A nanobody on the face of a small ubiquitin-related modifier: reading an interface swap by swap

The surface to picture is a shallow groove on the target, a small ubiquitin-related modifier (SUMO) from Thalictroideae. One wall is an edge strand with water-repelling side chains and an arginine; the other is a helix carrying lysines, with more charged residues at its end and in the loop beyond. The binder is a nanobody. Its second loop (CDR2) lies along the strand and reaches the helix, while its long third loop (CDR3) covers the helix end. No one has measured binding here: the structures and the outcomes alike are computed by a predictive model.

Target sequence: MSEAADDDHIKLKIKDQNGKEMFFRIKRTTELGKVIKTYCDRQAMDPKIVRFFCDGQRIRGSETPAELDMDDDVEIDAMIHQTGG
Starting binder sequence: QVQLQESGGGLVQAGGSLRLSCAASGSTSIIDYTGWYRQAPGKEREQVAGIISDDVELYADSVKGRFTISRDNDTVYLQMNSLKPEDTAVYYCAAIRYLRLSYGDEEYYWGQGTQVTVSS

Residues are numbered sequentially along each chain, not by an antibody scheme. The starting design is the first current lead. Each round tests its swaps on the current lead, which changes only when a variant is predicted to be better.

1. Glu57 to Lys and Tyr59 to Arg, both in CDR2, together leave the design a far weaker predicted binder. In the current lead, Glu57 pairs backbone to backbone with the target's Arg25, lies against it and forms a salt bridge with it; Tyr59 makes a backbone pairing with the target's Phe23. The variant has no reliable pose, so its new contacts can't be read. A likely problem is that Lys57 brings a positive charge to positive Arg25. The lead stays.

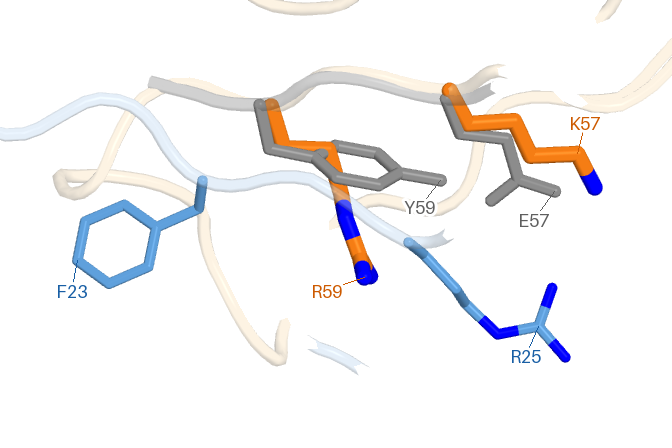
Glu57 to Lys and Tyr59 to Arg, with the old side chains gray, the new ones orange and the target's Phe23 and Arg25 blue; the variant is laid onto the earlier design's pose. Only one of the repeated predictions is pictured each time, with dashes for its possible hydrogen bonds; the description keeps to bonds found in a majority of the models.

2. The variant with Ile96 to Gln and Tyr108 to Phe, both in CDR3, looks like a worse binder than the current lead, by prediction. Ile96 only grazes the target's Arg42, whereas Gln96 hydrogen-bonds to it. Phe108 lacks the hydroxyl of Tyr108 and loses its hydrogen bond to the same arginine. Elsewhere, Leu58 loses Met22, Tyr98 its hydrogen bond to Asp41, and Glu106 its salt bridge with Arg42. One new hydrogen bond probably doesn't repay those losses. The lead stays.

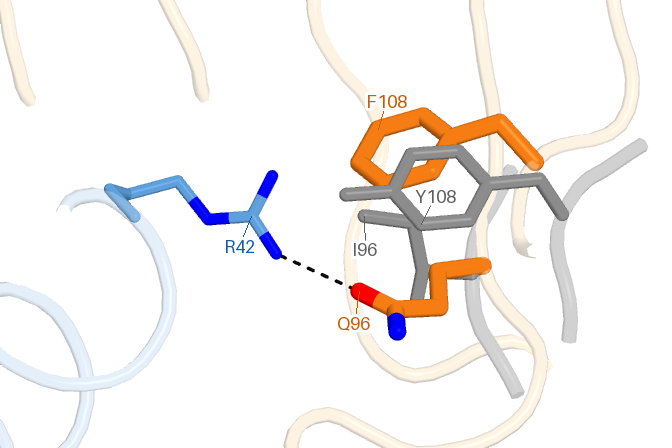
Ile96 to Gln and Tyr108 to Phe, beside the target's Arg42.

3. Tyr33 to Phe, in CDR1, joined by Glu57 to Arg, shows greatly reduced predicted binding to the target. Tyr33 rests against the target's Arg42, and Phe would keep the ring but not the hydroxyl. At 57, the salt bridge to the target's Arg25 gives way to a second arginine. No dependable pose emerges, but like charges meeting at 57 are a reasonable suspect. The lead stays.

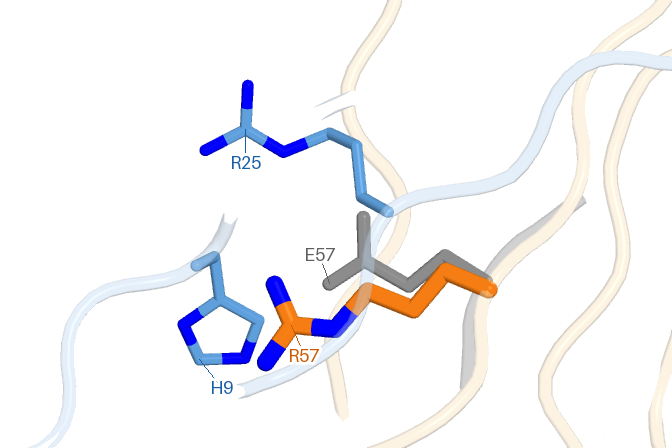
Glu57 to Arg, with the target's His9 and Arg25.

4. Introducing Tyr59 to His and Glu106 to Ile into the binder sharply decreases its predicted affinity for the target. Tyr59 pairs through its backbone with the target's Phe23. Glu106, in CDR3, forms a salt bridge with Arg42 but also sits near Asp41, which shares its negative charge. Ile106 can do neither. The model can't place this variant with confidence, and the earlier contacts alone don't explain so large a drop. The lead stays.

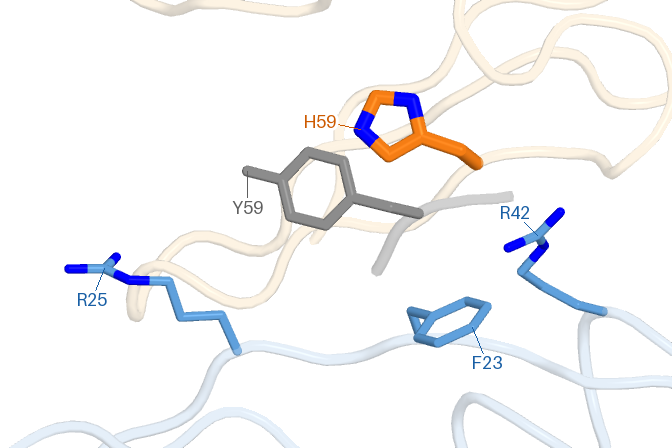
Tyr59 to His, with the target's Phe23, Arg25 and Arg42.

5. The effect of Glu57 to Trp plus Leu58 to Asp on predicted binding is strongly detrimental. Trp57 has no charge to offer the target's Arg25. Next door, Leu58 nestles against the target's Met22, Phe24 and Arg42. The pose is again unreliable; a likely contributor is that Asp58 is small and charged where an oily side chain had met Met22 and Phe24. The lead stays.

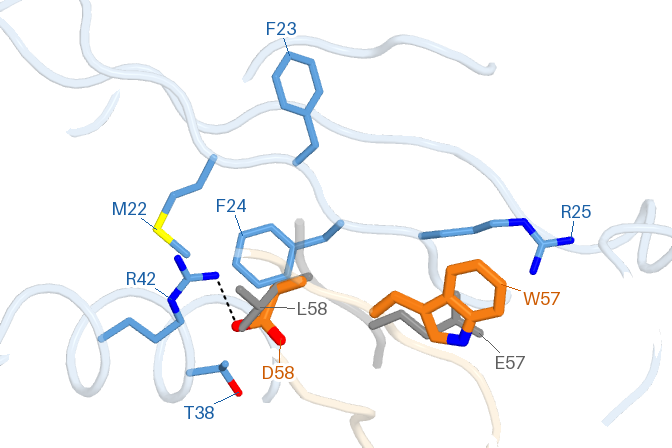
Glu57 to Trp and Leu58 to Asp, with the target's Met22, Phe23, Phe24, Arg25, Thr38 and Arg42.

6. Asp55 to Phe and Tyr108 to Leu leave the design a far weaker predicted binder. Asp55 is busy in the current lead: it pairs through its backbone with the target's Lys27, hydrogen-bonds to Thr30 and forms a salt bridge with Lys34. Tyr108 hydrogen-bonds to Arg42, which Leu's side chain cannot do. No trustworthy pose results. Phe55 probably costs the design its charge pairing with Lys34, though the two swaps can't be separated. The lead stays.

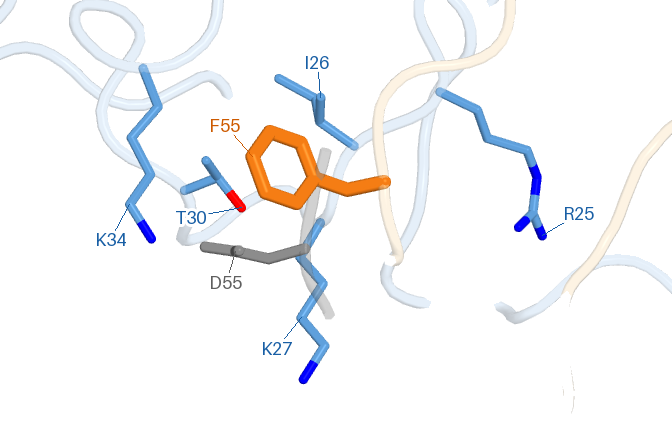
Asp55 to Phe, with the target's Arg25, Ile26, Lys27, Thr30 and Lys34.

7. The variant with Asp55 to Asn and Val56 to Glu looks like a much worse binder than the current lead, by prediction. Asn is close to Asp in size but carries no charge for the target's Lys34. Val56 sits against the target's Phe24, Ile26 and Lys34. The variant's placement is too uncertain to read, but a charged Glu56 is probably a poor match for the oily pair, Phe24 and Ile26. The lead stays.

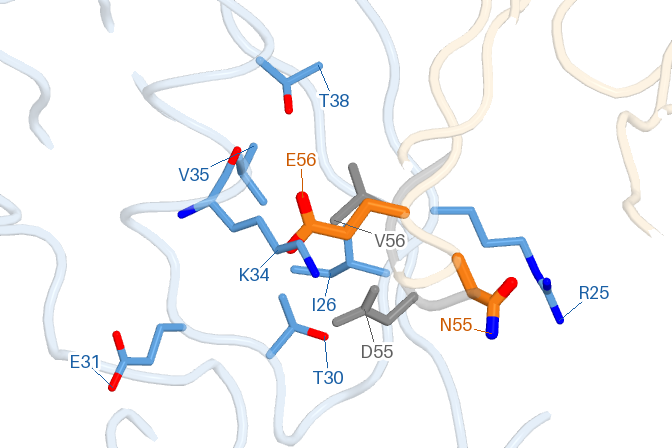
Asp55 to Asn and Val56 to Glu, with the target's Arg25, Ile26, Thr30, Glu31, Lys34, Val35 and Thr38; the variant is laid onto the earlier design's pose.

8. Glu57 to Trp, this time with Tyr108 to Ser, shows reduced predicted binding to the target. Here the pose can be read. Trp57 keeps the backbone pairing with the target's Arg25 and spreads over His9, Arg25 and Ile26, but the salt bridge is gone. Ser108 has no lasting contact, so the hydrogen bond to Arg42 goes too. The wider packing of Trp57 apparently doesn't make up for the lost polar contacts. The lead stays.

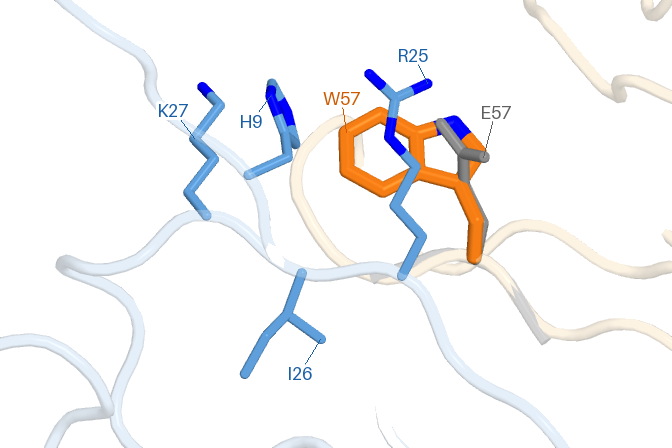
Glu57 to Trp, with the target's His9, Arg25, Ile26 and Lys27.

9. Introducing Leu101 to Pro and Ser102 to Gly into the binder increases its predicted affinity for the target. Neither original CDR3 residue has a lasting contact. Now Pro101 brushes the target's Lys37 and Asp41, while the backbone of Gly102 hydrogen-bonds to Asp41 and pairs with the backbones of Met45 and Asp46. Val56 also gains Thr38, though Tyr98 loses its hydrogen bond to Asp41 and Tyr103 its packing against Pro47. With no side chain, Gly102 may let the loop come closer. Both swaps are carried forward in the new current lead.

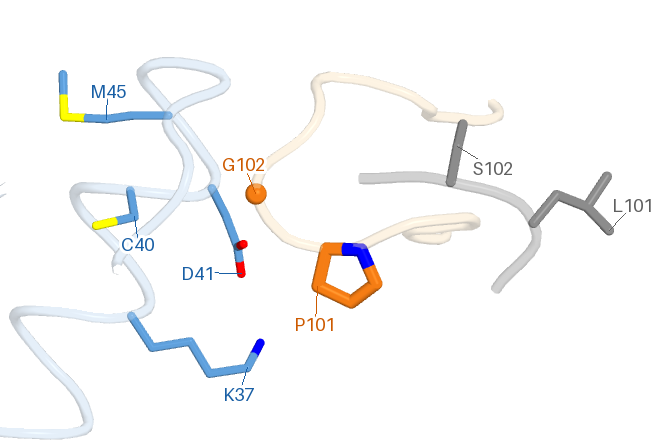
Leu101 to Pro and Ser102 to Gly, with the target's Lys37, Cys40, Asp41 and Met45; the old binder is laid onto the new pose.

10. The effect of Ile96 to Tyr with Gly102 to Asn on predicted binding is strongly detrimental. Tyr96 gains a hydrogen bond to the target's Arg42, but Asn102 loses every lasting contact that Gly102 had made with Asp41, Met45 and Asp46. Val56 also loses Thr38, and Glu106 its salt bridge with Arg42. The added side chain at 102 may hold the loop away from the target. The lead stays.

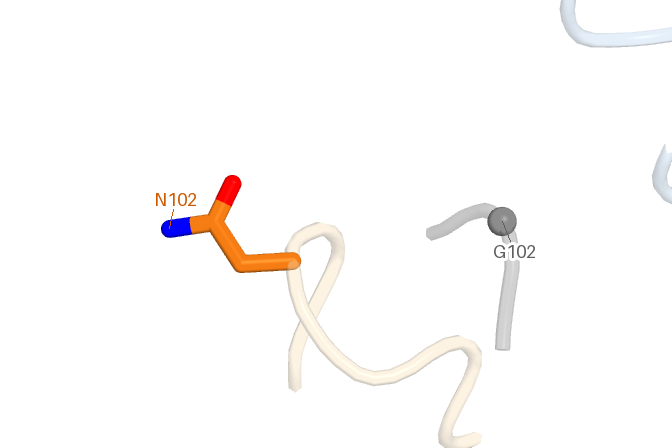
Gly102 to Asn, with no target residue close enough to be drawn; the old binder is laid onto the new pose.

11. Glu106 to Phe and Tyr108 to His leave the design a far weaker predicted binder. In this lead, Glu106 holds the target's Arg42 by a salt bridge, while Tyr108 merely grazes that arginine. Phe106 cannot form the salt bridge, but the variant has no dependable pose, and the known contacts don't settle why the drop is so large. The lead stays.

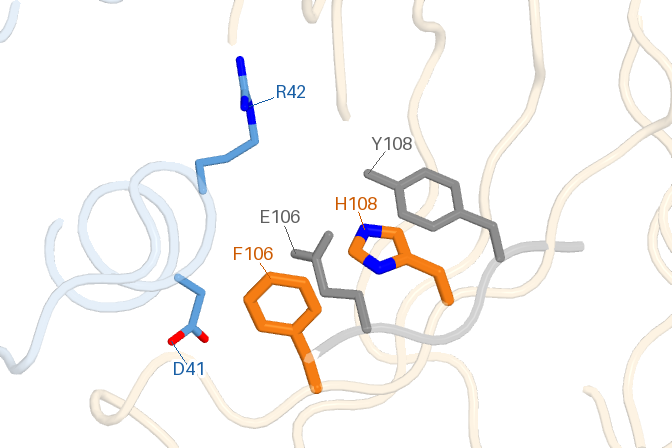
Glu106 to Phe and Tyr108 to His, with the target's Asp41 and Arg42.

12. The variant with Leu58 to Asp and Tyr59 to Asp looks like a far worse binder than the current lead, by prediction. Leu58 still covers the target's Met22, Phe24 and Arg42, and Tyr59 still pairs through its backbone with Phe23. The model finds no convincing pose for the variant. Placing charge against the oily Met22 and Phe24 is again a probable cost, but Asp59 may contribute. The lead stays.

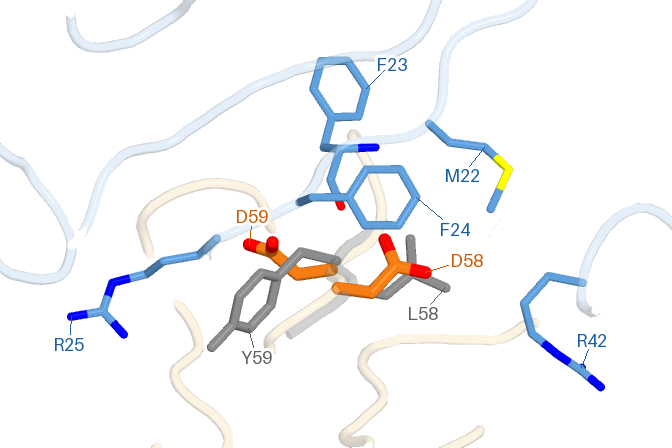
Leu58 to Asp and Tyr59 to Asp, with the target's Met22, Phe23, Phe24, Arg25 and Arg42; the variant is laid onto the earlier design's pose.

13. Ile52 to Ser, in CDR2, with Tyr108 to Asp shows greatly improved predicted binding to the target. Ile52 leans on the target's Thr38, which Ser52 only skims; Asp108 has no lasting contact. The gains lie elsewhere: Asp54 takes over the salt bridge with Lys34 from Asp55, and Val56 adds Val35. Gly102 loses its backbone hydrogen bond to Asp41. The smaller Ser52 may let CDR2 resettle, but the contacts don't fully explain so large a gain. Both swaps are carried forward in the new current lead.

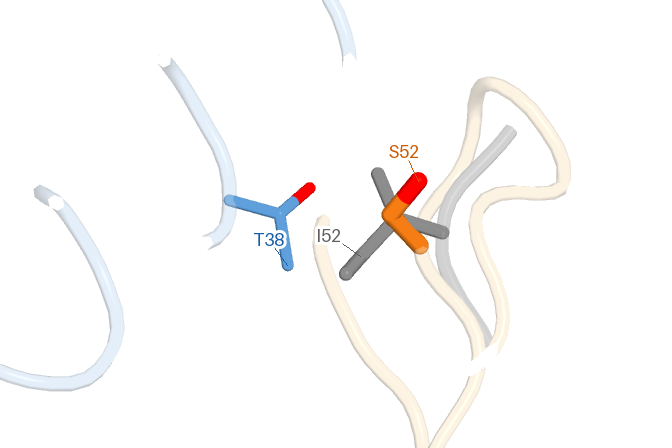
Ile52 to Ser, beside the target's Thr38.

14. Introducing Val56 to Pro and Gly104 to Asp into the binder sharply decreases its predicted affinity for the target. Val56 now touches the target's Phe24, Ile26, Lys34, Val35 and Thr38, whereas Gly104, in CDR3, just grazes Ala44. No reliable pose is found. Pro is also nonpolar, so its rigid ring may be what suits position 56 poorly, though Asp104 could share the blame. The lead stays.

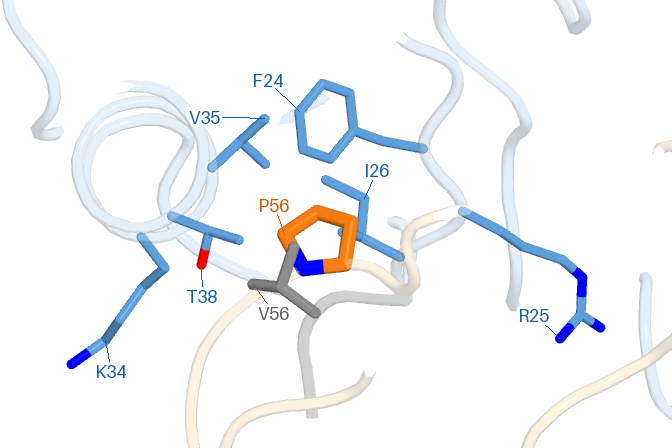
Val56 to Pro, with the target's Phe24, Arg25, Ile26, Lys34, Val35 and Thr38; the variant is laid onto the earlier design's pose.

15. The effect of Asp55 to Asn with Gly102 to Asp on predicted binding is about neutral. In this lead, Asp55 only brushes the target's Arg25, and so does Asn55. Gly102's light touches on the target are lost with Asp102. Meanwhile Tyr59 settles against Arg25, and the binder's Arg100 forms a salt bridge with Asp41 while sitting near like-charged Lys37. These small gains and losses may roughly cancel. The lead stays, without these swaps.

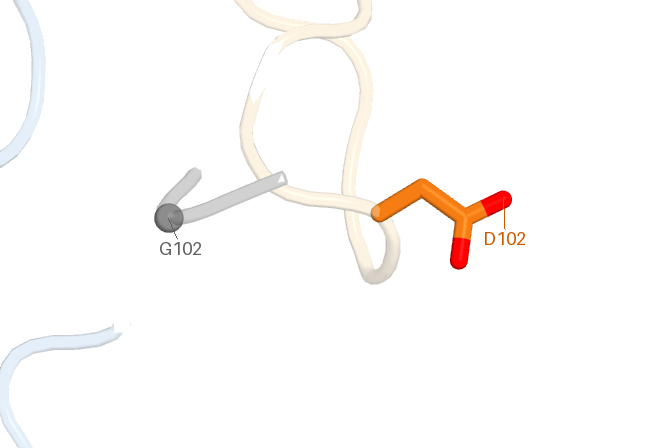
Gly102 to Asp, with no target residue close enough to be drawn; the old binder is laid onto the new pose.

16. Tyr103 to Ala and Glu106 to Phe leave the design a binder of about equal predicted strength. Tyr103 and Ala103 alike just graze the target's Ala44. Phe106 gives up the salt bridge with Arg42 and finds no lasting contact, but the binder's Tyr37 and Gln47 now hydrogen-bond to that arginine. They may compensate for the lost charge pairing. The lead stays, without these swaps.

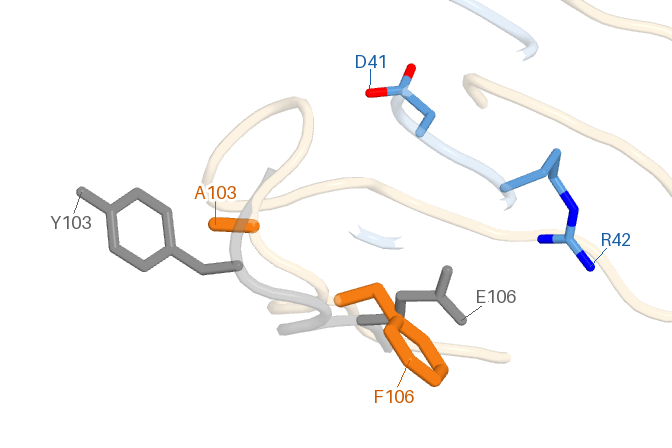
Tyr103 to Ala and Glu106 to Phe, with the target's Asp41 and Arg42.

17. The variant with Ser52 to Asp and Val56 to Ile looks like a worse binder than the current lead, by prediction. Asp52 gains a hydrogen bond to the target's Thr38. Ile56 stays against Phe24, Ile26 and Thr38 but loses Lys34 and Val35. The slightly larger Ile may fit less snugly than Val, though the swap at 52 clouds the comparison. The lead stays.

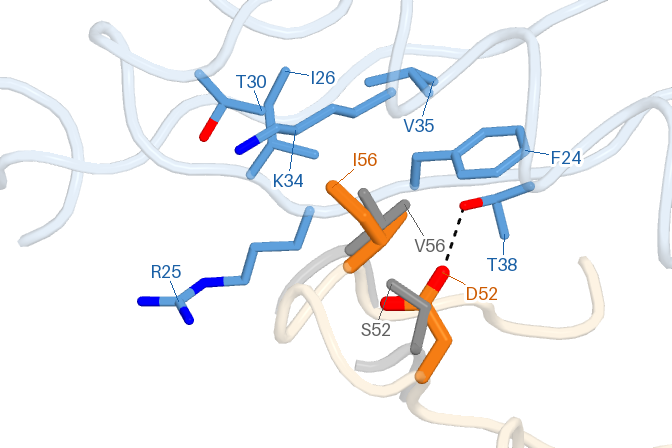
Ser52 to Asp and Val56 to Ile, with the target's Phe24, Arg25, Ile26, Thr30, Lys34, Val35 and Thr38.

The best design overall is the lead set in round 13, predicted to bind far better than the start. It carries Ile52 to Ser, Leu101 to Pro, Ser102 to Gly and Tyr108 to Asp, and the model is confident of its interface.

Final binder sequence: QVQLQESGGGLVQAGGSLRLSCAASGSTSIIDYTGWYRQAPGKEREQVAGISSDDVELYADSVKGRFTISRDNDTVYLQMNSLKPEDTAVYYCAAIRYLRPGYGDEEDYWGQGTQVTVSS

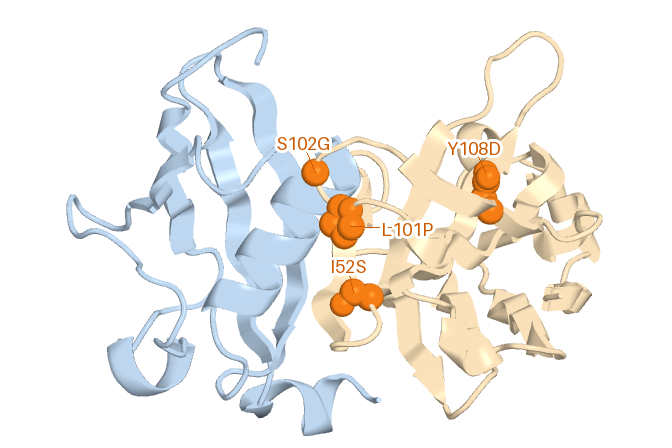
The whole final complex, with the target pale blue, the binder pale orange and the side chains that differ from the start shown as orange spheres.

What this target wants from a binder

The predictions favor a CDR2 that runs along the target's strand and reaches its helix. Position 56 wants a compact, nonpolar side chain against Phe24, Ile26 and Val35: Val is the best seen, and the pairs containing Glu, Pro or Ile all fare worse. Position 58 wants an oily residue such as Leu over Met22 and Phe24; both pairs with Asp there do badly. Position 57 favors a negative charge facing Arg25, so avoid Lys or Arg, and don't expect Trp to compensate. Keep Tyr59, since every pair that changes it falls far, although the contacts don't say why.

An acidic residue near Lys34 also seems useful. Asp55 fills that role at first and Asp54 later, after which Asn55 appears tolerable. Small Ser52 belongs to the best design, but its benefit was never separated from that of Asp108.

In CDR3, Gly102 with Pro101 is favored as a pair. Larger side chains at 102 lose the close contacts, though Asp there costs little in the later lead. Glu106 suits Arg42, but its value depends on context: one pair that replaces it holds level when other residues take up the arginine. Above all, a new contact is not a gain in itself; weigh it against what the rest of the interface gives up.